# Redesigning a minibinder against a bacterial sugar-phosphate isomerase protein

The target is a bacterial protein containing a glucosamine/galactosamine-6-phosphate isomerase domain. Its site offers strand backbone for hydrogen bonding, flanked by nonpolar and charged side chains. Every structure and outcome here is a prediction, and no binding measurements are involved.

Target sequence: MCGDSPDIEAELRRYSALLEQYPADACVLGIGVNGHLAFNDPPADFNTSKLIHMVSLDRICRQQQVGEGHFPTLNDVPTQALSLTVPALLSAKQVLALVPEKRKAQIVLRTLTGSISPDCPASILRAHTHTSLFLDADSASLLGELPA

Starting binder, 69 residues: SKSHYEVYVLTKKEMLEQMRREMEEVGVDPRLIEEILRLEEKYFLSGKYPDGDAVVIPLSKPGVTVHRR

Folding the sequences together gives this model.
């Protein structure tokens, strides 16, 4: 969760609470530059039965929270957060992955062409029925011919 | 579809319109659809699209009650 607005944190908490009450029809997500989905960094657990789990936040993620204004200093950023698990994210009937911008081009290439592996959590999307991956020209810039 | 997933190369506006169609198709509450689209448009307007964030949309089906116990 890396927005400039406190409203974004509150909206994720609201959505997480709704997930506990209702099965997901859709999941909207992005892909991190290391392939992570939500706070599920590599290596991800593709087989957990948990819906939500506590994850440790690495230095890069915590620094992003400061750089984007969520916390005044690194020391103010939590070292752990609750995250939906990868299976919980993928349990939705439709997954909508939005991955614009040139800084994502390498992970898009890895996600679409590499092995499906916990070392790139987003690679599991290729095995999920009813996933839509949305790229722009910049994030697609390293792709040759798109998969059929 | 024959593939496990579909890949689109779209403008940001086209992404929002395709998202709307897909969420409508699976029965997402229209009020939630609009909230989600406003959030994504806010990110597009700010130029700060979050790295790897997930926005999960847990949507109830009409007449279905989820029990936690």
């Amino acid at each position: 969760m890396c927005g400039d607005s406190p409203d974004i944190e509150a909206e994720l908490r609201r959505y997480s609470a709704l997930l506990e009450q209702y099965p997901a029809d859709a999941c909207v997500l992005g892909i991190g530059v290391n392939g992570h989905l939500a706070f599920n960094d590599p290596p991800a657990d593709f087989n957990t039965s948990k819906l939500i789990h506590m994850v440790s936040l690495d230095r890069i993620c915590r620094q992003q929270q400061v750089g984007e204004g969520h916390f005044p200093t690194l020391n103010d950023v939590p070292t752990q957060a609750l995250s939906l698990t990868v299976p919980a994210l993928l349990s939705a009937k439709q997954v909508l992955a939005l991955v614009p911008e040139k800084r994502k081009a390498q992970i898009v290439l890895r996600t679409l062409t590499g092995s499906i592996s916990p070392d790139c959590p987003a690679s599991i999307l290729r095995a999920h029925t009813h996933t839509s991956l949305f790229l722009d020209a910049d994030s697609a810039s390293l792709l040759g011919e798109l998969p059929a | 579809s024959k593939s496990h997933y579909e890949v689109y190369v779209l403008t940001k506006k086209e992404m929002l319109e395709q998202m709307r169609r897909e969420m409508e198709e699976v029965g997402v509450d229209p009020r939630l659809i609009e909230e989600i689209l406003r959030l994504e448009e806010k990110y597009f307007l700010s130029g700060k699209y979050p790295d790897g964030d997930a926005v999960v949309i847990p949507l109830s089906k009409p007449g279905v009650t989820v029990h936690r116990r």

Initially, the binder's first strand pairs with target Thr131 to Leu135, its first helix covers target Leu96, Leu98 and Phe134, and its second strand and adjoining loops follow target Pro23 to Gly30. Each round mutates the running best and is compared with it. Mutations always refer to the binder and carry forward only when the design improves.

## Round 1: Y5M+D51S

What do Y5M+D51S, both in loops, do to the starting design? The result is inferior by the score. Met5 trades tyrosine's contact with target Leu112 for Leu125, while Ser51 gives up aspartate's salt bridges to target Arg103 and Lys104. Losing that charge pairing may be the cost, although neither mutation is tested alone.

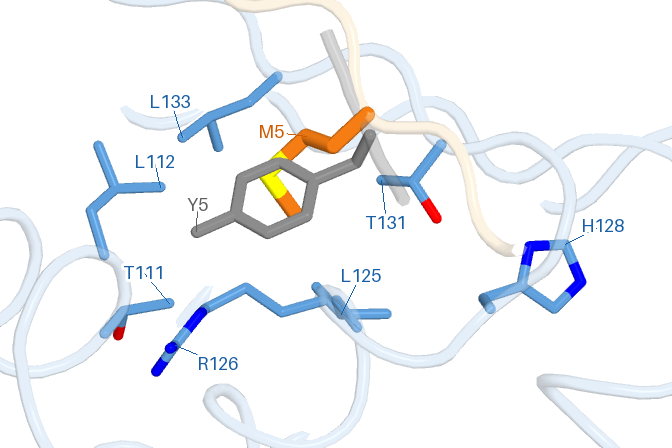
Y5M near target Leu112, Leu125 and Arg126, with the old side chain gray, the new one orange and target residues blue. The close-ups each come from a single predicted structure, whose polar contacts are dashed; some don't hold up in repeat predictions, and the text doesn't count them.

## Round 2: D51H+D53T

How do the neighbouring loop mutations D51H+D53T fare? A much weaker binder is expected. His51 forfeits the same salt bridges and only grazes target Ile31, and Thr53 loses the backbone hydrogen bond to target Gly30. Removing both acids plausibly loosens the loop beside this basic patch.

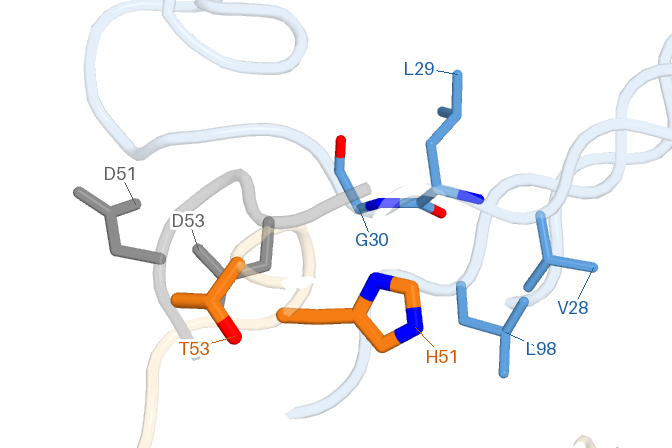
D51H+D53T with target Val28, Leu29, Gly30 and Leu98, the old binder overlaid on the new pose.

## Round 3: Y5F+A54R

What follows from Y5F+A54R, again in loops? The design is superior by the score and becomes the running best. Phe5 keeps tyrosine's contacts with target Leu112, Arg126 and Thr131 and adds Leu125 and Leu133, suggesting that a ring without a hydroxyl suits this leucine-rich pocket.

Arg54 leaves target Ala38 and merely brushes Gln65 and Glu68. The binder also shifts, and its Asp51 no longer forms salt bridges.

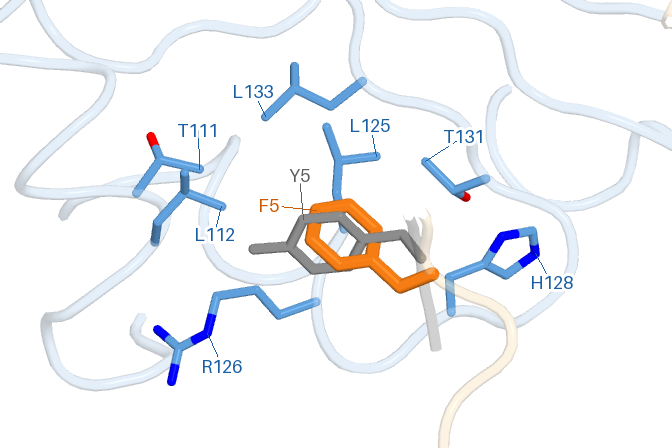
Y5F among target Leu112, Leu125, Arg126, Thr131 and Leu133.

## Round 4: L32G+E40W+D51S+P62L

Where do L32G+E40W+D51S+P62L, in the second helix and loops, leave the design? Predicted binding is weaker. Trp40 rests on target Leu98, Ser51 hydrogen-bonds to target Glu68, and Leu62 reaches target Tyr22. However, the pose moves, and binder Met19 and Phe44 each lose a nonpolar contact. Position 32 has no steady target contact, but glycine might destabilize its helix.

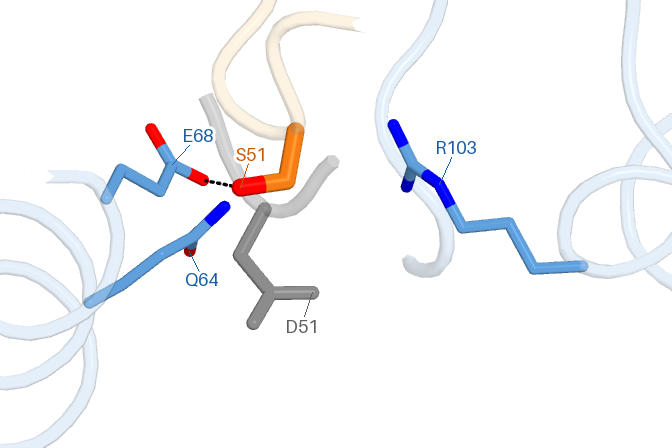
D51S near target Gln64, Glu68 and Arg103.

## Round 5: F5D+P62L

What happens with F5D+P62L, in two distant loops? By the score, this variant is far inferior. Asp5 replaces all the ring's packing with a hydrogen bond to the backbone of target Thr131, while position 62 stays off the target. The likely problem is a small, charged residue at a greasy pocket.

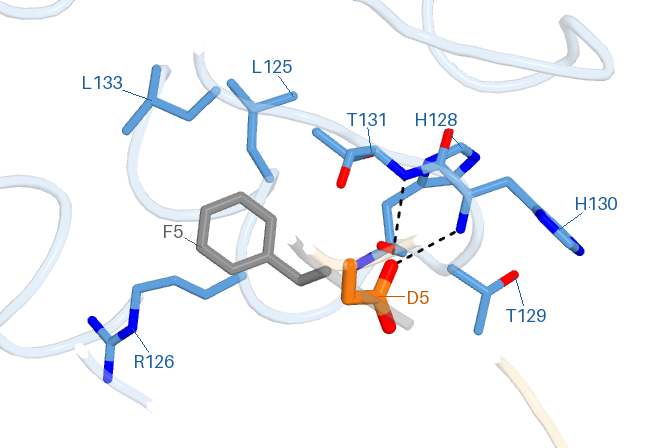
F5D near target Leu125, Arg126, Thr131 and Leu133.

## Round 6: M23V+D51H+I57F

How do M23V+D51H+I57F, spanning helix, loop and strand, compare? The variant is expected to bind more weakly. Methionine packs against target Leu96, which the shorter Val23 hardly reaches. His51 makes no lasting contact, and although Phe57 finds target Leu82, binder Phe44 leaves target Leu98 and Pro100 as the pose shifts. Thinner nonpolar coverage may explain the decline.

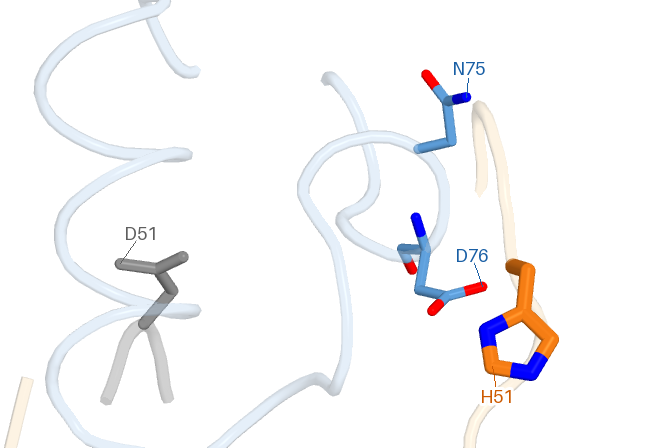
D51H near target Asn75 and Asp76, the old binder overlaid on the new pose.

## Round 7: L32V+E35D+K42Y+R69L

What comes of L32V+E35D+K42Y+R69L, in the second helix and tail? The design is about level by the score, so the running best stays. The helix positions make no steady target contact before or after. Leu69 exchanges target His36 for Tyr15, Ile52 and Leu82, but binder Met19 and Phe44 lose contacts in the shifted pose. Gains and losses may cancel.

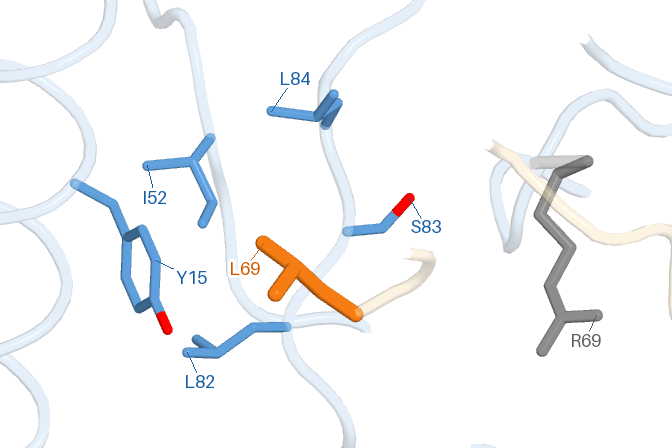
R69L near target Tyr15, Ile52 and Leu82, the old binder overlaid on the new pose.

## Round 8: F5Y+I36A+G52A+R54M

What do F5Y+I36A+G52A+R54M, in the loops and second helix, bring? Expected binding is far weaker, and the binder adopts a different pose. Tyr5 hydrogen-bonds to target Arg126 but packs only on Leu112. Ala36 and Ala52 lose their predecessors' faint contacts, and Met54 lands on target Asp136. With so much rearranged, no single mutation can be blamed.

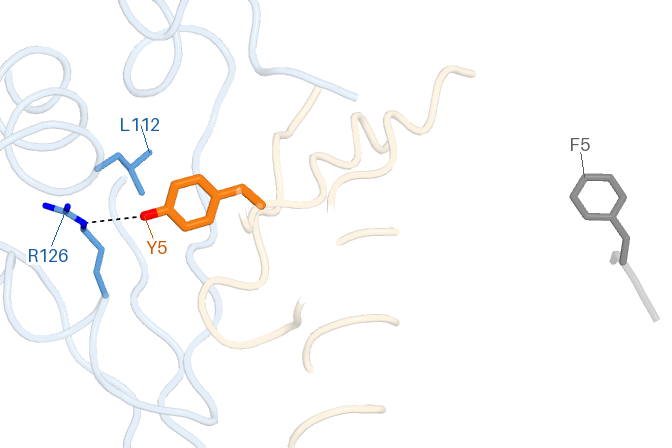
F5Y with target Leu112 and Arg126, the old binder overlaid on the new pose.

## Round 9: R31L+F44L+R54Q

How does the design respond to R31L+F44L+R54Q, in the second helix and the following loop? It is expected to be a stronger binder and becomes the running best. Position 31 stays off the target, Leu44 keeps target Pro100 but loses Leu98, and Gln54 skims target Val28 and Leu29.

Those contacts explain little. The benefit may come from the shifted pose, in which binder Tyr49 packs on target Leu98 and Pro100, and binder Lys48 makes a backbone hydrogen bond to target Glu101.

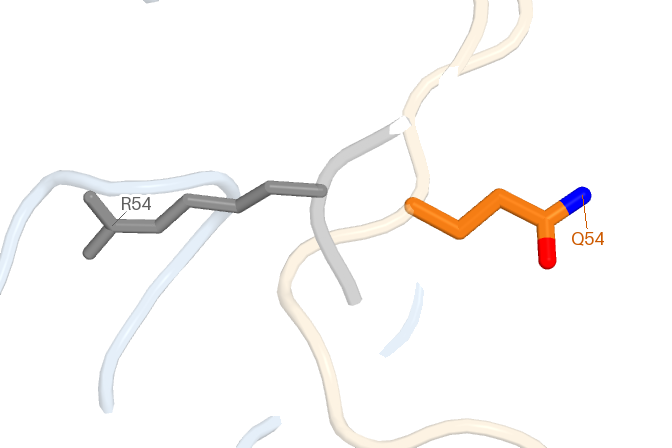
R54Q, the old binder overlaid on the new pose, with no target residue close enough to draw.

## Round 10: K48D+Y49F+K61R+V64L

What about K48D+Y49F+K61R+V64L, in loops and the third strand? The variant proves inferior by the score. Asp48 and Phe49 both lose hydrogen bonds to target Glu101, which the new acid may also repel. Arg61 preserves lysine's packing on target Tyr22, whereas Leu64 loses that ring and keeps only target Leu18.

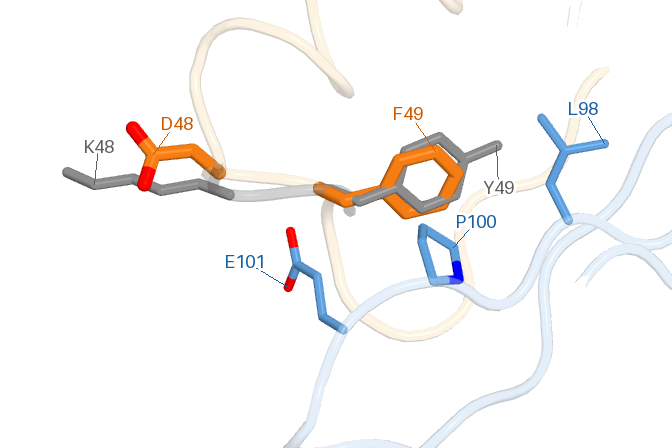
K48D+Y49F beside target Leu98, Pro100 and Glu101.

## Round 11: S3K+E40A+L44H+P58L

What is the effect of S3K+E40A+L44H+P58L, spread along the chain? Superior by the score, this design becomes the running best. Lys3 packs on target His130, which serine only grazes, while position 40 remains marginal. His44 moves from target Pro100 to Leu29 and Leu98, and Leu58 from target Ala26 to Ala24 and Cys27.

Unlike proline, leucine has a backbone NH and may suit the second strand better. The shifted pose also gives binder Lys12 a salt bridge to target Glu101, so the credit cannot be assigned.

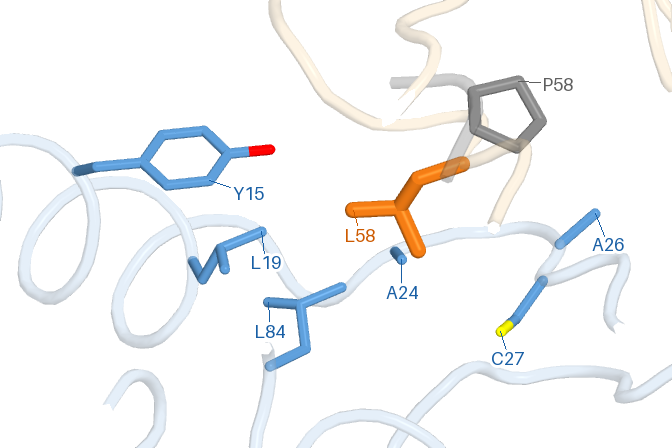
P58L near target Ala24, Ala26, Cys27 and Leu84.

## Round 12: E22M+G47S+V55L+L58F

How do E22M+G47S+V55L+L58F, in the first helix, a loop and the second strand, perform? A far weaker binder is predicted. Met22 swaps a hydrogen bond to target Ser132 for packing, Ser47 bonds to target Glu101, and position 55 stays peripheral. Phe58 adds target Leu19 and Leu84, yet binder Met15, Met23 and Gln54 lose contacts. The added bulk may disturb the fit elsewhere.

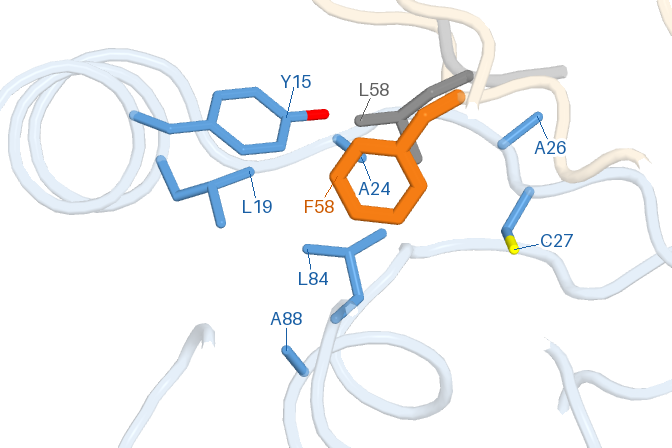
L58F among target Leu19, Ala24, Cys27 and Leu84.

## Round 13: K3M+I57H+L58A

What do K3M+I57H+L58A, near the N-terminus and in the second strand, change? Predicted binding is essentially unchanged, and the mutations are not kept. Met3 releases target His130. His57 leaves target Val28, takes over Leu58's contacts with target Ala24 and Cys27, and hydrogen-bonds to target Tyr15. Ala58 pairs with the backbone of target Asp25 and Ala26. The strand seems to slide by one residue into a comparable fit.

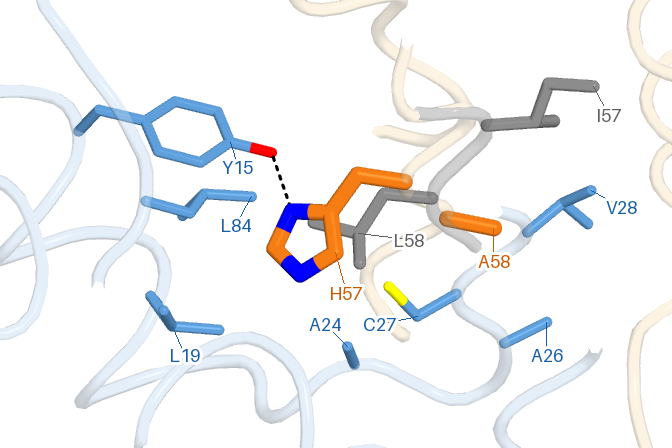
I57H+L58A near target Tyr15, Ala24, Cys27 and Val28.

## Round 14: Y8T+L59I

Where do the strand mutations Y8T+L59I lead? The design is inferior by the score. Both positions keep their backbone hydrogen bonds, but Thr8 loses tyrosine's packing on target Ser132 and Phe134, and Ile59 moves from target Asp25 to Ala26. Strand pairing apparently needs side-chain support.

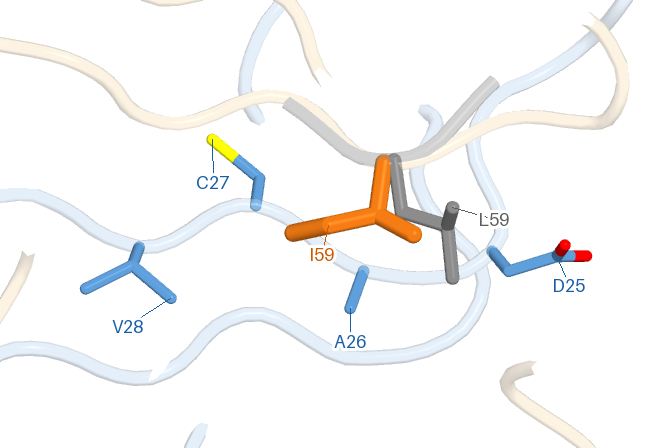
L59I beside target Asp25, Ala26, Cys27 and Val28.

## Round 15: V26L+I57Y

How do V26L+I57Y, in the first helix and second strand, turn out? Binding is expected to be much weaker. Leu26 packs on target Ala26 and Gln94, and Tyr57 retains isoleucine's backbone bond and packing with target Val28. Binder Met15, Leu59 and Ser60 lose contacts, perhaps through crowding, but the contacts do not explain so large a drop.

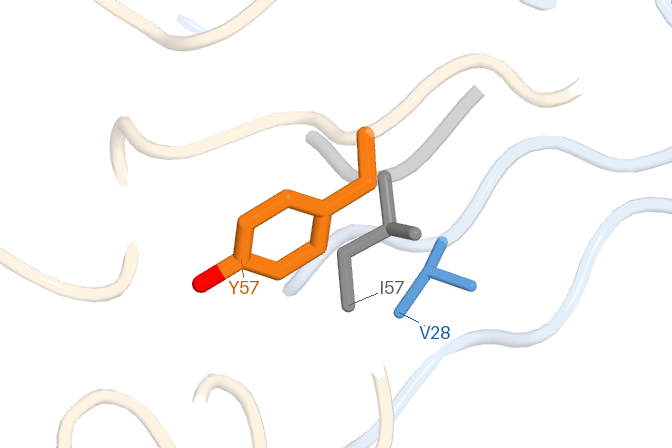
I57Y beside target Val28.

## Round 16: E6D+G47L+L59K+K61F

What results from E6D+G47L+L59K+K61F, in strands and loops? The score marks it as far inferior. Asp6 keeps its strand pairing, and Leu47 loses a faint contact with target Glu101. Lys59 gains a salt bridge to target Asp25 but loses backbone bonds to Asp25 and Ala26, while Phe61 leaves target Tyr22 for Leu18. Binder Lys12 also loses its salt bridge as the pose shifts. The new charge pair probably cannot offset these losses.

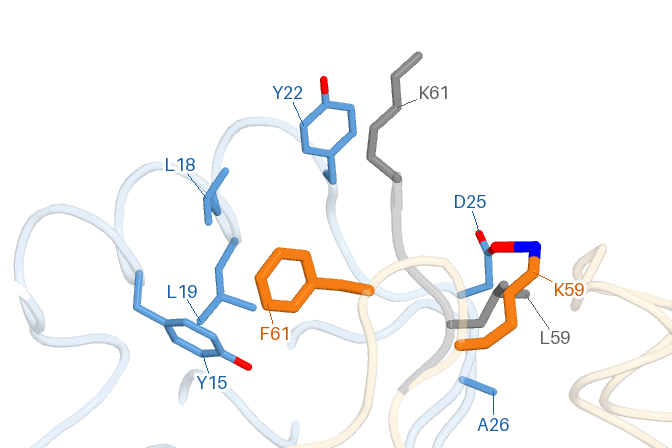
L59K+K61F near target Leu18, Tyr22, Asp25 and Ala26.

## The final design

The overall best comes from round 11. It differs from the start by S3K+Y5F+R31L+E40A+F44H+A54Q+P58L, has a confidently predicted interface, and is expected to be a much stronger binder.

Final sequence: SKKHFEVYVLTKKEMLEQMRREMEEVGVDPLLIEEILRLAEKYHLSGKYPDGDQVVILLSKPGVTVHRR

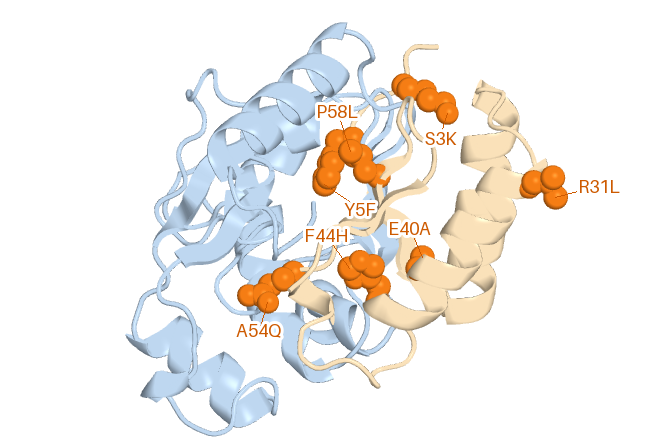
The final complex, with the target pale blue, the binder pale orange and side chains that differ from the start as orange spheres.

## What this target wants from a binder

The predictions favor backbone pairing on two fronts: binder Glu6, Tyr8 and Leu10 with target Thr131, Leu133 and Leu135, and binder Ile57 and Leu59 with target Asp25, Ala26 and Val28. They also favor Phe5 in the pocket of target Leu112, Leu125 and Leu133, an aromatic residue at 8 against target Phe134, and binder Met15, Met19 and Met23 across target Leu96, Leu98 and Phe134. Medium-sized aliphatic residues suit binder positions 57 to 59.

Around the edges, the best model pairs binder Lys12 with target Glu101 and binder Asp53 with target Arg103 and Lys104, and hydrogen-bonds binder Glu22 to target Ser132.

Because the mutations come in groups, the warnings are inferences. The predictions disfavor an acid at binder position 5 or 48, shorter side chains at 8 or 23, replacing Asp51 with serine or histidine, large aromatics at 57 or 58, and trading strand pairing for a salt bridge.